A nanobody against a MaoC-like domain-containing protein

This site on a MaoC-like domain-containing protein from Actinomycetes posed a mixed chemical problem. It offered a strand edge whose backbone could take hydrogen bonds, a hydrophobic patch beside it, and acidic side chains close by. A binder had to cover the greasy surface without leaving the polar groups short of partners.

Target sequence: MTDYGSTATVFSQDDLDAFGIVSGGTGLIHTEPEYARTTSFGATLVQGIYLLAVVERQLCELVPNWADGGTISVKFVSPVKTGDEFRVHFASDPDEQNRVQIEAHAGDRVALAGTAQLPA

Starting nanobody sequence: EVQLVESGGGVVQPGGSLRLSCAASGSIFSLSNMAWYRQAPGKQRELVALIDNGGKAASADSVKGRFTISRVNAKDTVYLQMNSLRPEDTALYYCYMFQQTIFSVSSYWGQGTLVTVSS

Backbone model:
């Protein structure tokens, strides 16, 4: 199994606000630190689609044409907060040549996991 | 299986217009968020416009006022109306679908349709 680690991505509140405007992900948990502090998370959360965008960009560096008909499906295992170090790992699927396993971490915690299906 | 098929690309003079279409199948379209991305040679793929499952739309600053995204759920189709086209709009345009819950996200890419703006 081949593991393709990446440099950490750290998300700032300004990044979340800018991404929210473009993507429509402007819920209070993403954009309002004072509100987020009242929740069990204690900080603003990175939008799931923004995490996916990071994953997709890094996958494109490894497999440049993957997104010409490719798909990704991931589950959110734990939240990623502003300030967390987000790292994505890719591994070949032992059972399928066109499938890539994805596991991303926020620090030492698994934050998301899933697969990508490469185009035929 | 989800499939996205783009059409409507072509060659057009500066100042012209094109309408791109993306037909989706294999999913519940009304629950999906749709977007258009573009990629020019040697550049990173960039978001052009997004429309959520409720019909709320936004465009990137570089195309604001010129490009409009829309959807017709009854036809499982998303559109990109491109007006006042410029040479820098030349790119491969990709349809993108994503479905997000609090527990998961899935994304699907089309194969792309080429738009060339030249005199």
């Amino acid at each position: 199994m081949t593991d393709y680690g990446s440099t950490a991505t750290v998300f700032s509140q300004d990044d979340l606000d800018a991404f929210g405007i473009v993507s429509g992900g402007t819920g209070l948990i993403h954009t309002e630190p004072e509100y987020a502090r009242t929740t069990s998370f204690g900080a603003t959360l990175v939008q799931g689609i923004y995490l996916l965008a990071v994953v997709e960009r890094q996958l494109c560096e490894l497999v440049p044409n993957w997104a010409d008909g490719g798909t990704i499906s991931v589950k959110f295992v734990s939240p990623v907060k502003t300030g967390d170090e987000f790292r994505v790992h890719f591994a070949s699927d032992p059972d399928e040549q066109n499938r890539v396993q994805i596991e991303a971490h926020a620090g030492d915690r698994v934050a998301l996991a899933g697969t990508a299906q490469l185009p035929a | 299986e989800v499939q996205l098929v783009e059409s409507g690309g072509g060659v057009v003079q500066p100042g012209g217009s094109l309408r791109l279409s993306c037909a989706a199948s294999g999913s519940i379209f009304s629950l999906s968020n749709m977007a258009w991305y573009r990629q020019a040679p040697g550049k990173q793929r960039e978001l052009v416009a997004l429309i959520d499952n409720g019909g709320k739309a936004a465009s990137a600053d570089s195309v604001k006022g010129r490009f409009t995204i829309s959807r017709v759920n009854a036809k499982d189709t998303v559109y990109l109306q491109m007006n006042s086209l410029r040479p820098e709009d030349t790119a491969l345009y990709y349809c993108y679908m994503f479905q997000q819950t609090i527990f998961s996200v899935s994304s699907y890419w089309g194969q792309g349709t080429l738009v060339t703006v030249s005199s």

All structures and outcomes here were predicted by computation, and none was checked by experiment. Residues are numbered sequentially along each chain, not by an antibody scheme.

In the starting model, CDR3 paired with the target strand, the backbones of binder F103, V105 and S107 bonding to target F76, V74 and I72. Framework W109 and G110 continued the pairing onto target G70 and G69. Binder F98 and V105 covered the patch formed by target I49, L52 and F76. Target E56 took hydrogen bonds from binder Y96, S107 and W109, while target D68 engaged binder R45 and Y94. Each step was built on and compared with the reference, meaning the best design so far.

1. The F103I, S107I variant showed reduced predicted binding to the target. Both original residues belonged to the strand pairing, and the serine also bonded to target E56. The variant could not be placed reliably, so I can only infer that a branched hydrocarbon crowded the carboxylate, or that the ring at 103 mattered.

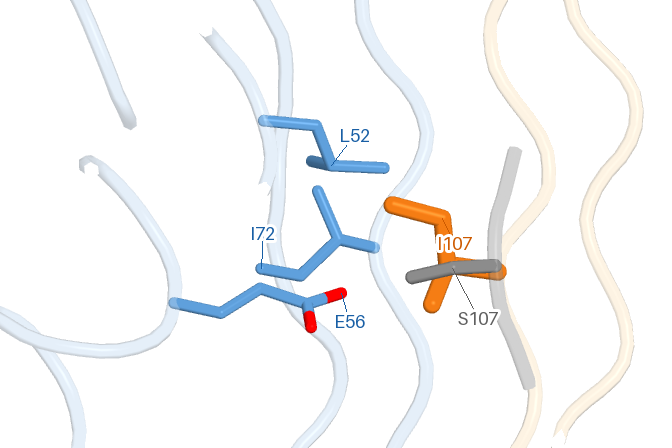
S107I laid onto the earlier pose near target L52, E56 and I72, with the old side chain gray, the new one orange and the target blue. These views use one predicted model apiece and draw its polar contacts as dashes; the text goes by what most predictions agree on, which may be fewer bonds.

2. With I102P and F103W, modelled binding stayed about level with the reference. Proline only grazed target F76, as isoleucine had, and tryptophan kept the main-chain bond to that residue, an interaction that needs no particular side chain. Binder Q100 lost its packing against target G48. Neither substitution was kept.

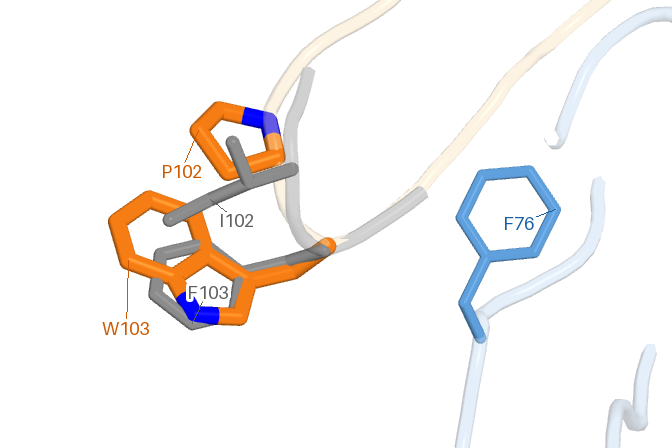
F103W and I102P beside target F76.

3. Combining S104D with Y108L weakened predicted binding. These CDR3 side chains had rested against K75 and T71 on the target strand. An aspartate near a lysine looks attractive, but exposed salt bridges often gain little, and leucine offers less surface than tyrosine. No dependable complex emerged to test either idea.

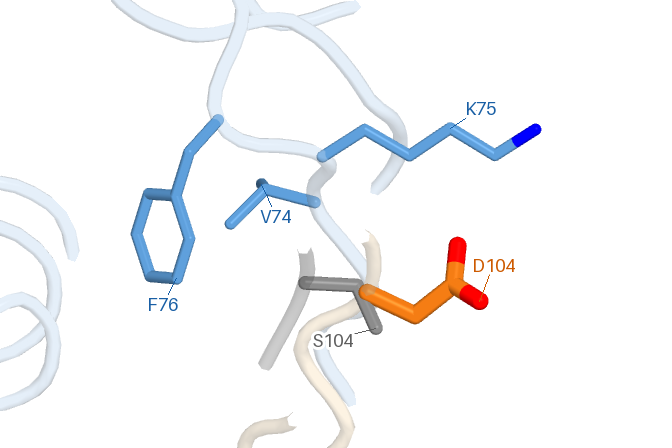
S104D overlaid on the earlier pose, with target V74, K75 and F76.

4. For L50R with Y96V, the computed interface was likely worse than that of the reference. Binder L50, in CDR2, had only brushed target V22 and S23, whereas Y96 had both packed against and hydrogen-bonded to target E56. Valine cannot supply that bond, a plausible cause, although the variant's placement was uncertain and the arginine may have contributed.

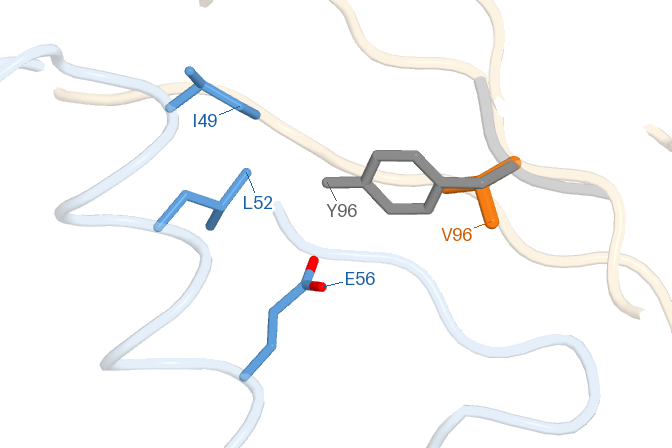
Y96V superimposed on the earlier pose, near target I49, L52 and E56.

5. The I102L, S104I, S107L variant was predicted to bind less well. It had no well-defined binding mode. The substitutions altered a marginal contact with target F76, replaced the serine lying against target K75, and removed a hydroxyl bonded to target E56. As in step 1, bulk at binder position 107 was one suspect.

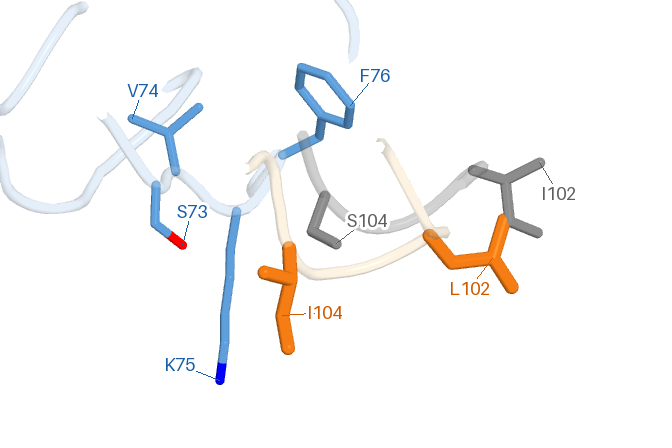
I102L and S104I set onto the earlier pose, along target S73, V74, K75 and F76.

6. With V105L and S107E, predicted binding deteriorated relative to the reference. The valine had sat against target L52 and F76, and the serine had bonded to target E56. Glutamate would put like charges together, and leucine lacks the beta-branching that suits a strand. Both explanations were inferences, since the model settled on no clear arrangement.

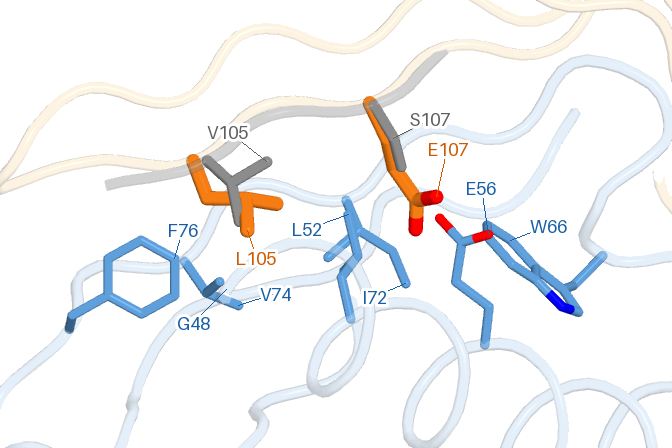
V105L and S107E on the earlier pose, among target L52, E56, I72, V74 and F76.

7. Y96H together with V105N weakened modelled binding. Again there was no trustworthy structure. Histidine may have been too short to reproduce the tyrosine's bond to target E56, and asparagine would have pressed a polar amide against hydrophobic target L52 and F76. The starting design remained the reference.

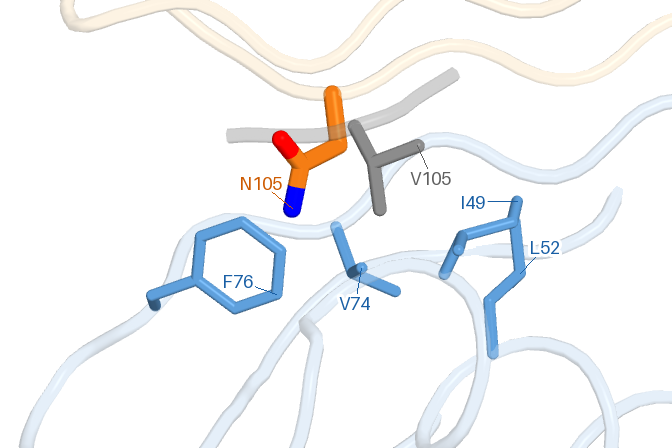
V105N placed on the earlier pose, facing target I49, L52, V74 and F76.

8. For D52T with V105I, the computed interface was likely better than that of the reference. Isoleucine kept the backbone bond to target V74 and the packing on L52 and F76, and also reached target I49. The new CDR2 threonine merely skimmed target S23, while binder Q100 let go of target G48 and I49. Fuller coverage of the hydrophobic patch seemed the likelier cause, though the substitutions were not separated. Both were carried forward.

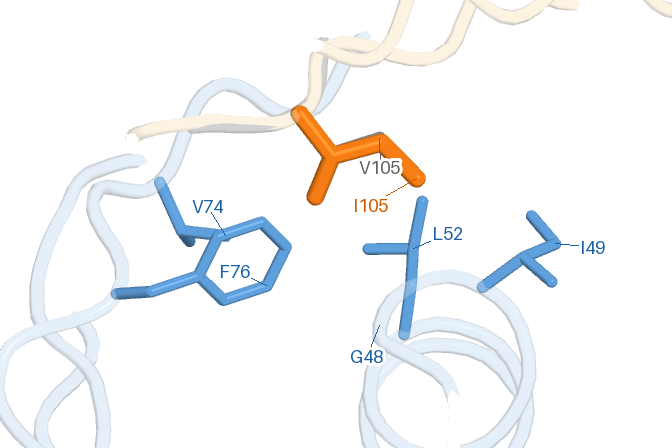
V105I among target G48, I49, L52, V74 and F76.

9. The I105L, S106K variant showed greatly reduced predicted binding. It could not be positioned with confidence. Leucine has isoleucine's volume but branches further out, which may have spoiled the fit to target I49, L52 and F76. Lysine, meanwhile, replaced a short hydroxyl side chain that had bonded to target S73.

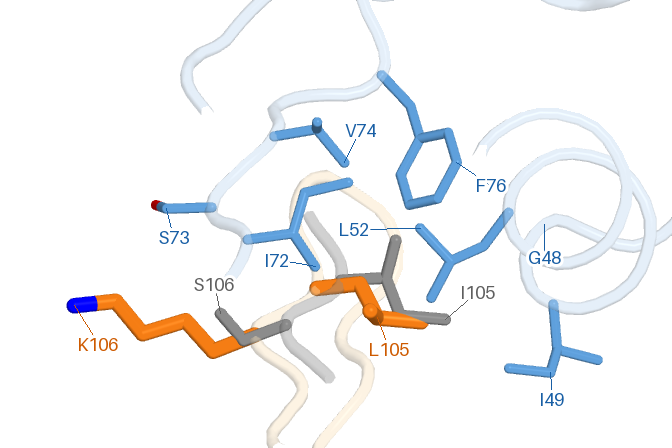
I105L and S106K with target I49, L52, S73, V74 and F76.

10. With L31I and L50H, predicted binding improved on the reference. Binder position 31, in CDR1, made no lasting contact before or after. At 50, leucine had leaned on target S23, whereas histidine packed against target V22 and hydrogen-bonded to its backbone. That polar contact may have outweighed the packing lost between binder L47 and target V22, and between binder Y96 and W109 and target E56. Both substitutions entered the reference.

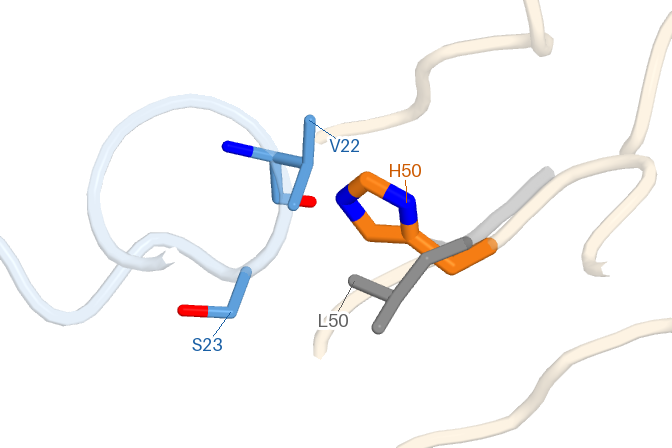
L50H next to target V22 and S23.

11. Y96W, F103W and S106G together sharply weakened modelled binding. No convincing complex was found. F103W had been tolerated in step 2, which pointed toward the other two. Tryptophan at 96 removed the hydroxyl serving target E56, and glycine gave up the side chain that met target S73, probably loosening the strand as well.

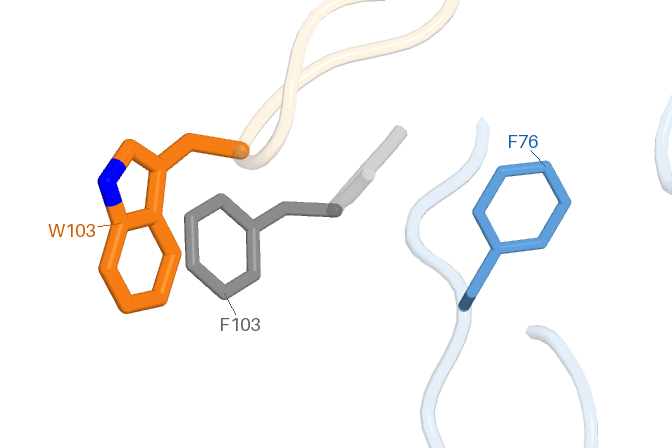
F103W overlaid on the earlier pose beside target F76.

12. For F98W, S106T and S107A, the computed interface likely surpassed that of the reference. Tryptophan still lay on target I49, now with a broader ring. Threonine kept the bond and packing to target S73 while adding strand-favoring branching. Alanine retained the backbone bond to target I72 but lost the hydrogen bond to E56, so that bond was dispensable in this combination. All three were kept, with no way to divide the credit.

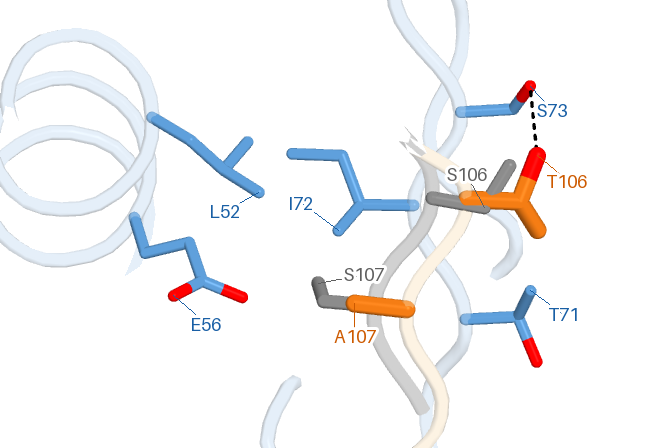
S107A and S106T with target L52, E56, T71, I72 and S73.

13. The Y96N, W98Y variant showed much weaker predicted binding. Tyrosine at 98 still covered target I49, but the short asparagine lost hold of target E56. Binder R45 also lost its salt bridge to target D68 and its bond to the A67 backbone. New packing, including binder L47 on target F19 and binder A58 on target V22, suggested that the nanobody had shifted, and did not compensate.

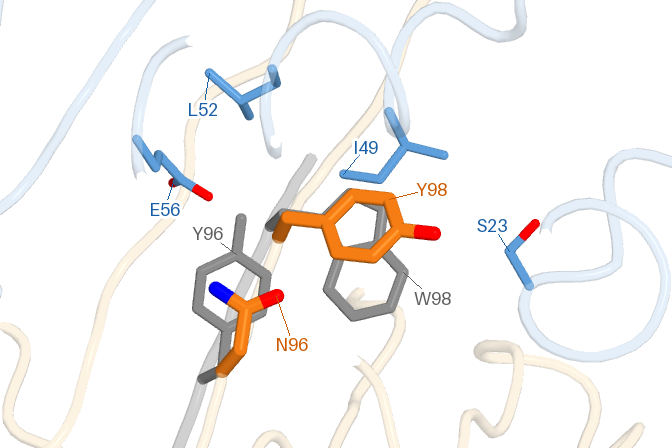
Y96N and W98Y near target S23, I49, L52 and E56.

14. With A58N and Q100E, expected binding remained essentially unchanged. Neither binder position held a steady contact in the reference. Afterward the CDR2 asparagine still had none, and the CDR3 glutamate only just reached target I49, consistent with both lying at the periphery. The reference stood.

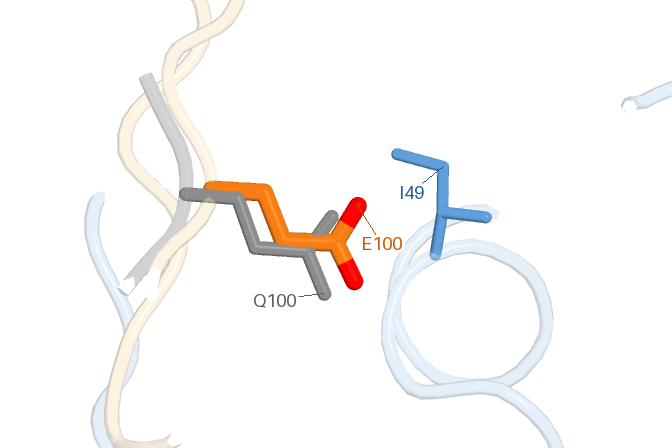
Q100E beside target I49.

15. A57I with A58N had no appreciable effect on predicted binding. Binder position 57 stayed clear of the target, but this time the asparagine packed on target V22 and bonded to its backbone. The contacts did not explain the lack of gain; perhaps the new bond merely replaced one to water. Neither substitution was retained.

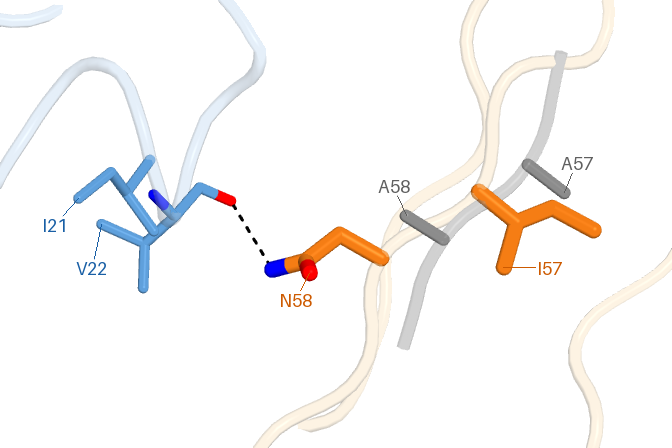
A58N and A57I near target I21 and V22.

16. For Y96F, T106S and Y108L, the computed interface was likely far worse than that of the reference. Phenylalanine still packed on target E56 but could not hydrogen-bond to it. Serine kept the bond to target S73 without the packing, and leucine stayed on target T71. A bond from framework Q44 to target R57 also disappeared. Covering a carboxylate while removing its partner seemed costly, although that change was not isolated.

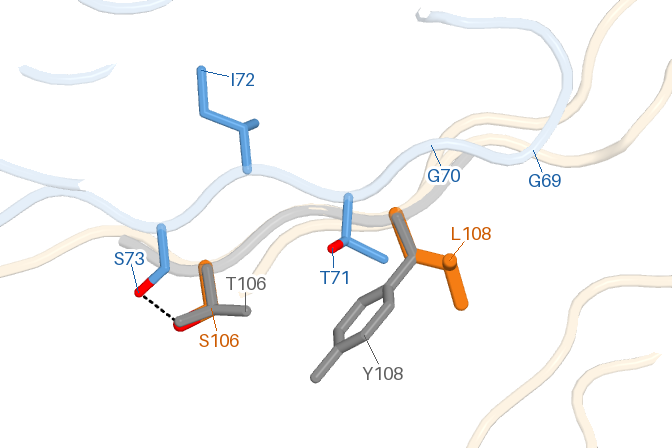
T106S and Y108L along target G69, G70, T71, I72 and S73.

17. The F103L, I105F variant showed a large drop in predicted binding. The backbone bonds to target F76 and V74 survived, and the new ring at 105 touched target I49, L52 and F76, though no longer G48. Binder S104 came off target K75, and binder Q44 off target R57. The ring may have been too large to seat properly, but these modest changes only partly explained the drop.

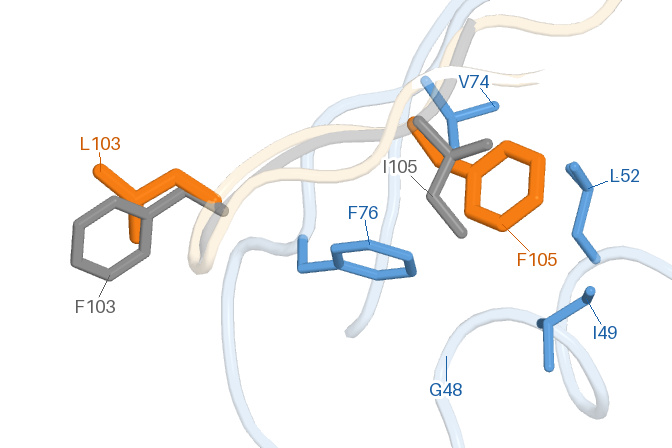
I105F and F103L among target G48, I49, L52, V74 and F76.

18. With F103W, I105V and A107L, modelled binding deteriorated markedly. All three positions kept their backbone bonds, but valine no longer reached target G48 and I49, and binder Q44 lost target R57. Leucine gained contacts with target L52, E56, W66 and I72. I suspect these reflected crowding around the carboxylate, since every larger residue tried at 107 appeared in a losing variant.

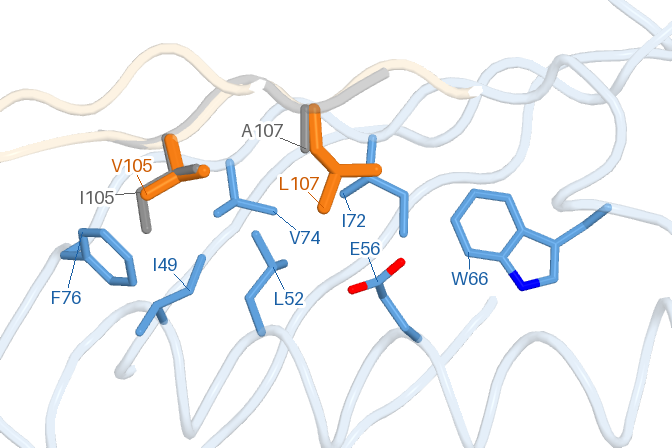
I105V and A107L with target I49, L52, E56, W66, I72, V74 and F76.

The best design was the one from step 12, carrying L31I, L50H, D52T, F98W, V105I, S106T and S107A. It was predicted to bind far better than the start, with moderate confidence in the modelled interface.

Final sequence: EVQLVESGGGVVQPGGSLRLSCAASGSIFSISNMAWYRQAPGKQRELVAHITNGGKAASADSVKGRFTISRVNAKDTVYLQMNSLRPEDTALYYCYMWQQTIFSITAYWGQGTLVTVSS

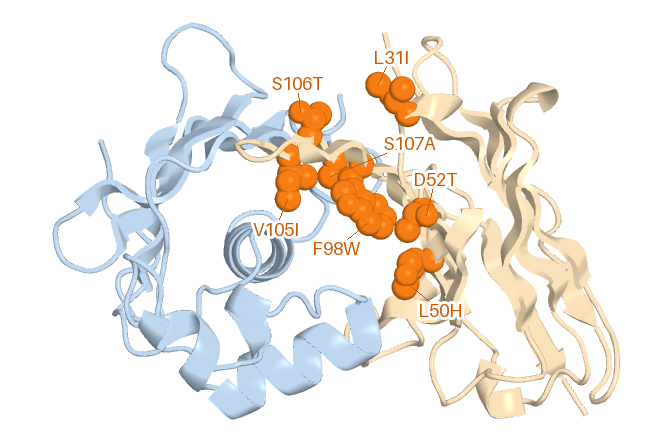
The final complex, with the target pale blue, the binder pale orange and the side chains that differ from the start as orange spheres.

Taken together, the predictions favored a binder whose residues 103 to 110 paired with the target backbone from F76 to G69. Because substitutions always came in groups, the side-chain preferences remained inferences. At binder 105 the models favored isoleucine, beta-branched and large enough to span target G48, I49, L52 and F76. They favored a small hydroxyl residue at 106, facing target S73, and a very small residue at 107. Around that strand, the best design set W98 on target I49, Y96 and W109 as hydrogen-bond donors to target E56, and R45 and Y94 against target D68. Binder H50 lay by target V22 and S23, although the final model showed only packing on S23.

The predictions disfavored variants with bulk or negative charge at binder 107, leucine, phenylalanine or asparagine at 105, lysine or glycine at 106, or any tested replacement of Y96, S104 or Y108. The changes tried at binder 57, 58 and 100 made little difference. Above all, the models favored a close fit along the strand, with the hydrophobic patch covered and the target's carboxylates supplied with polar partners.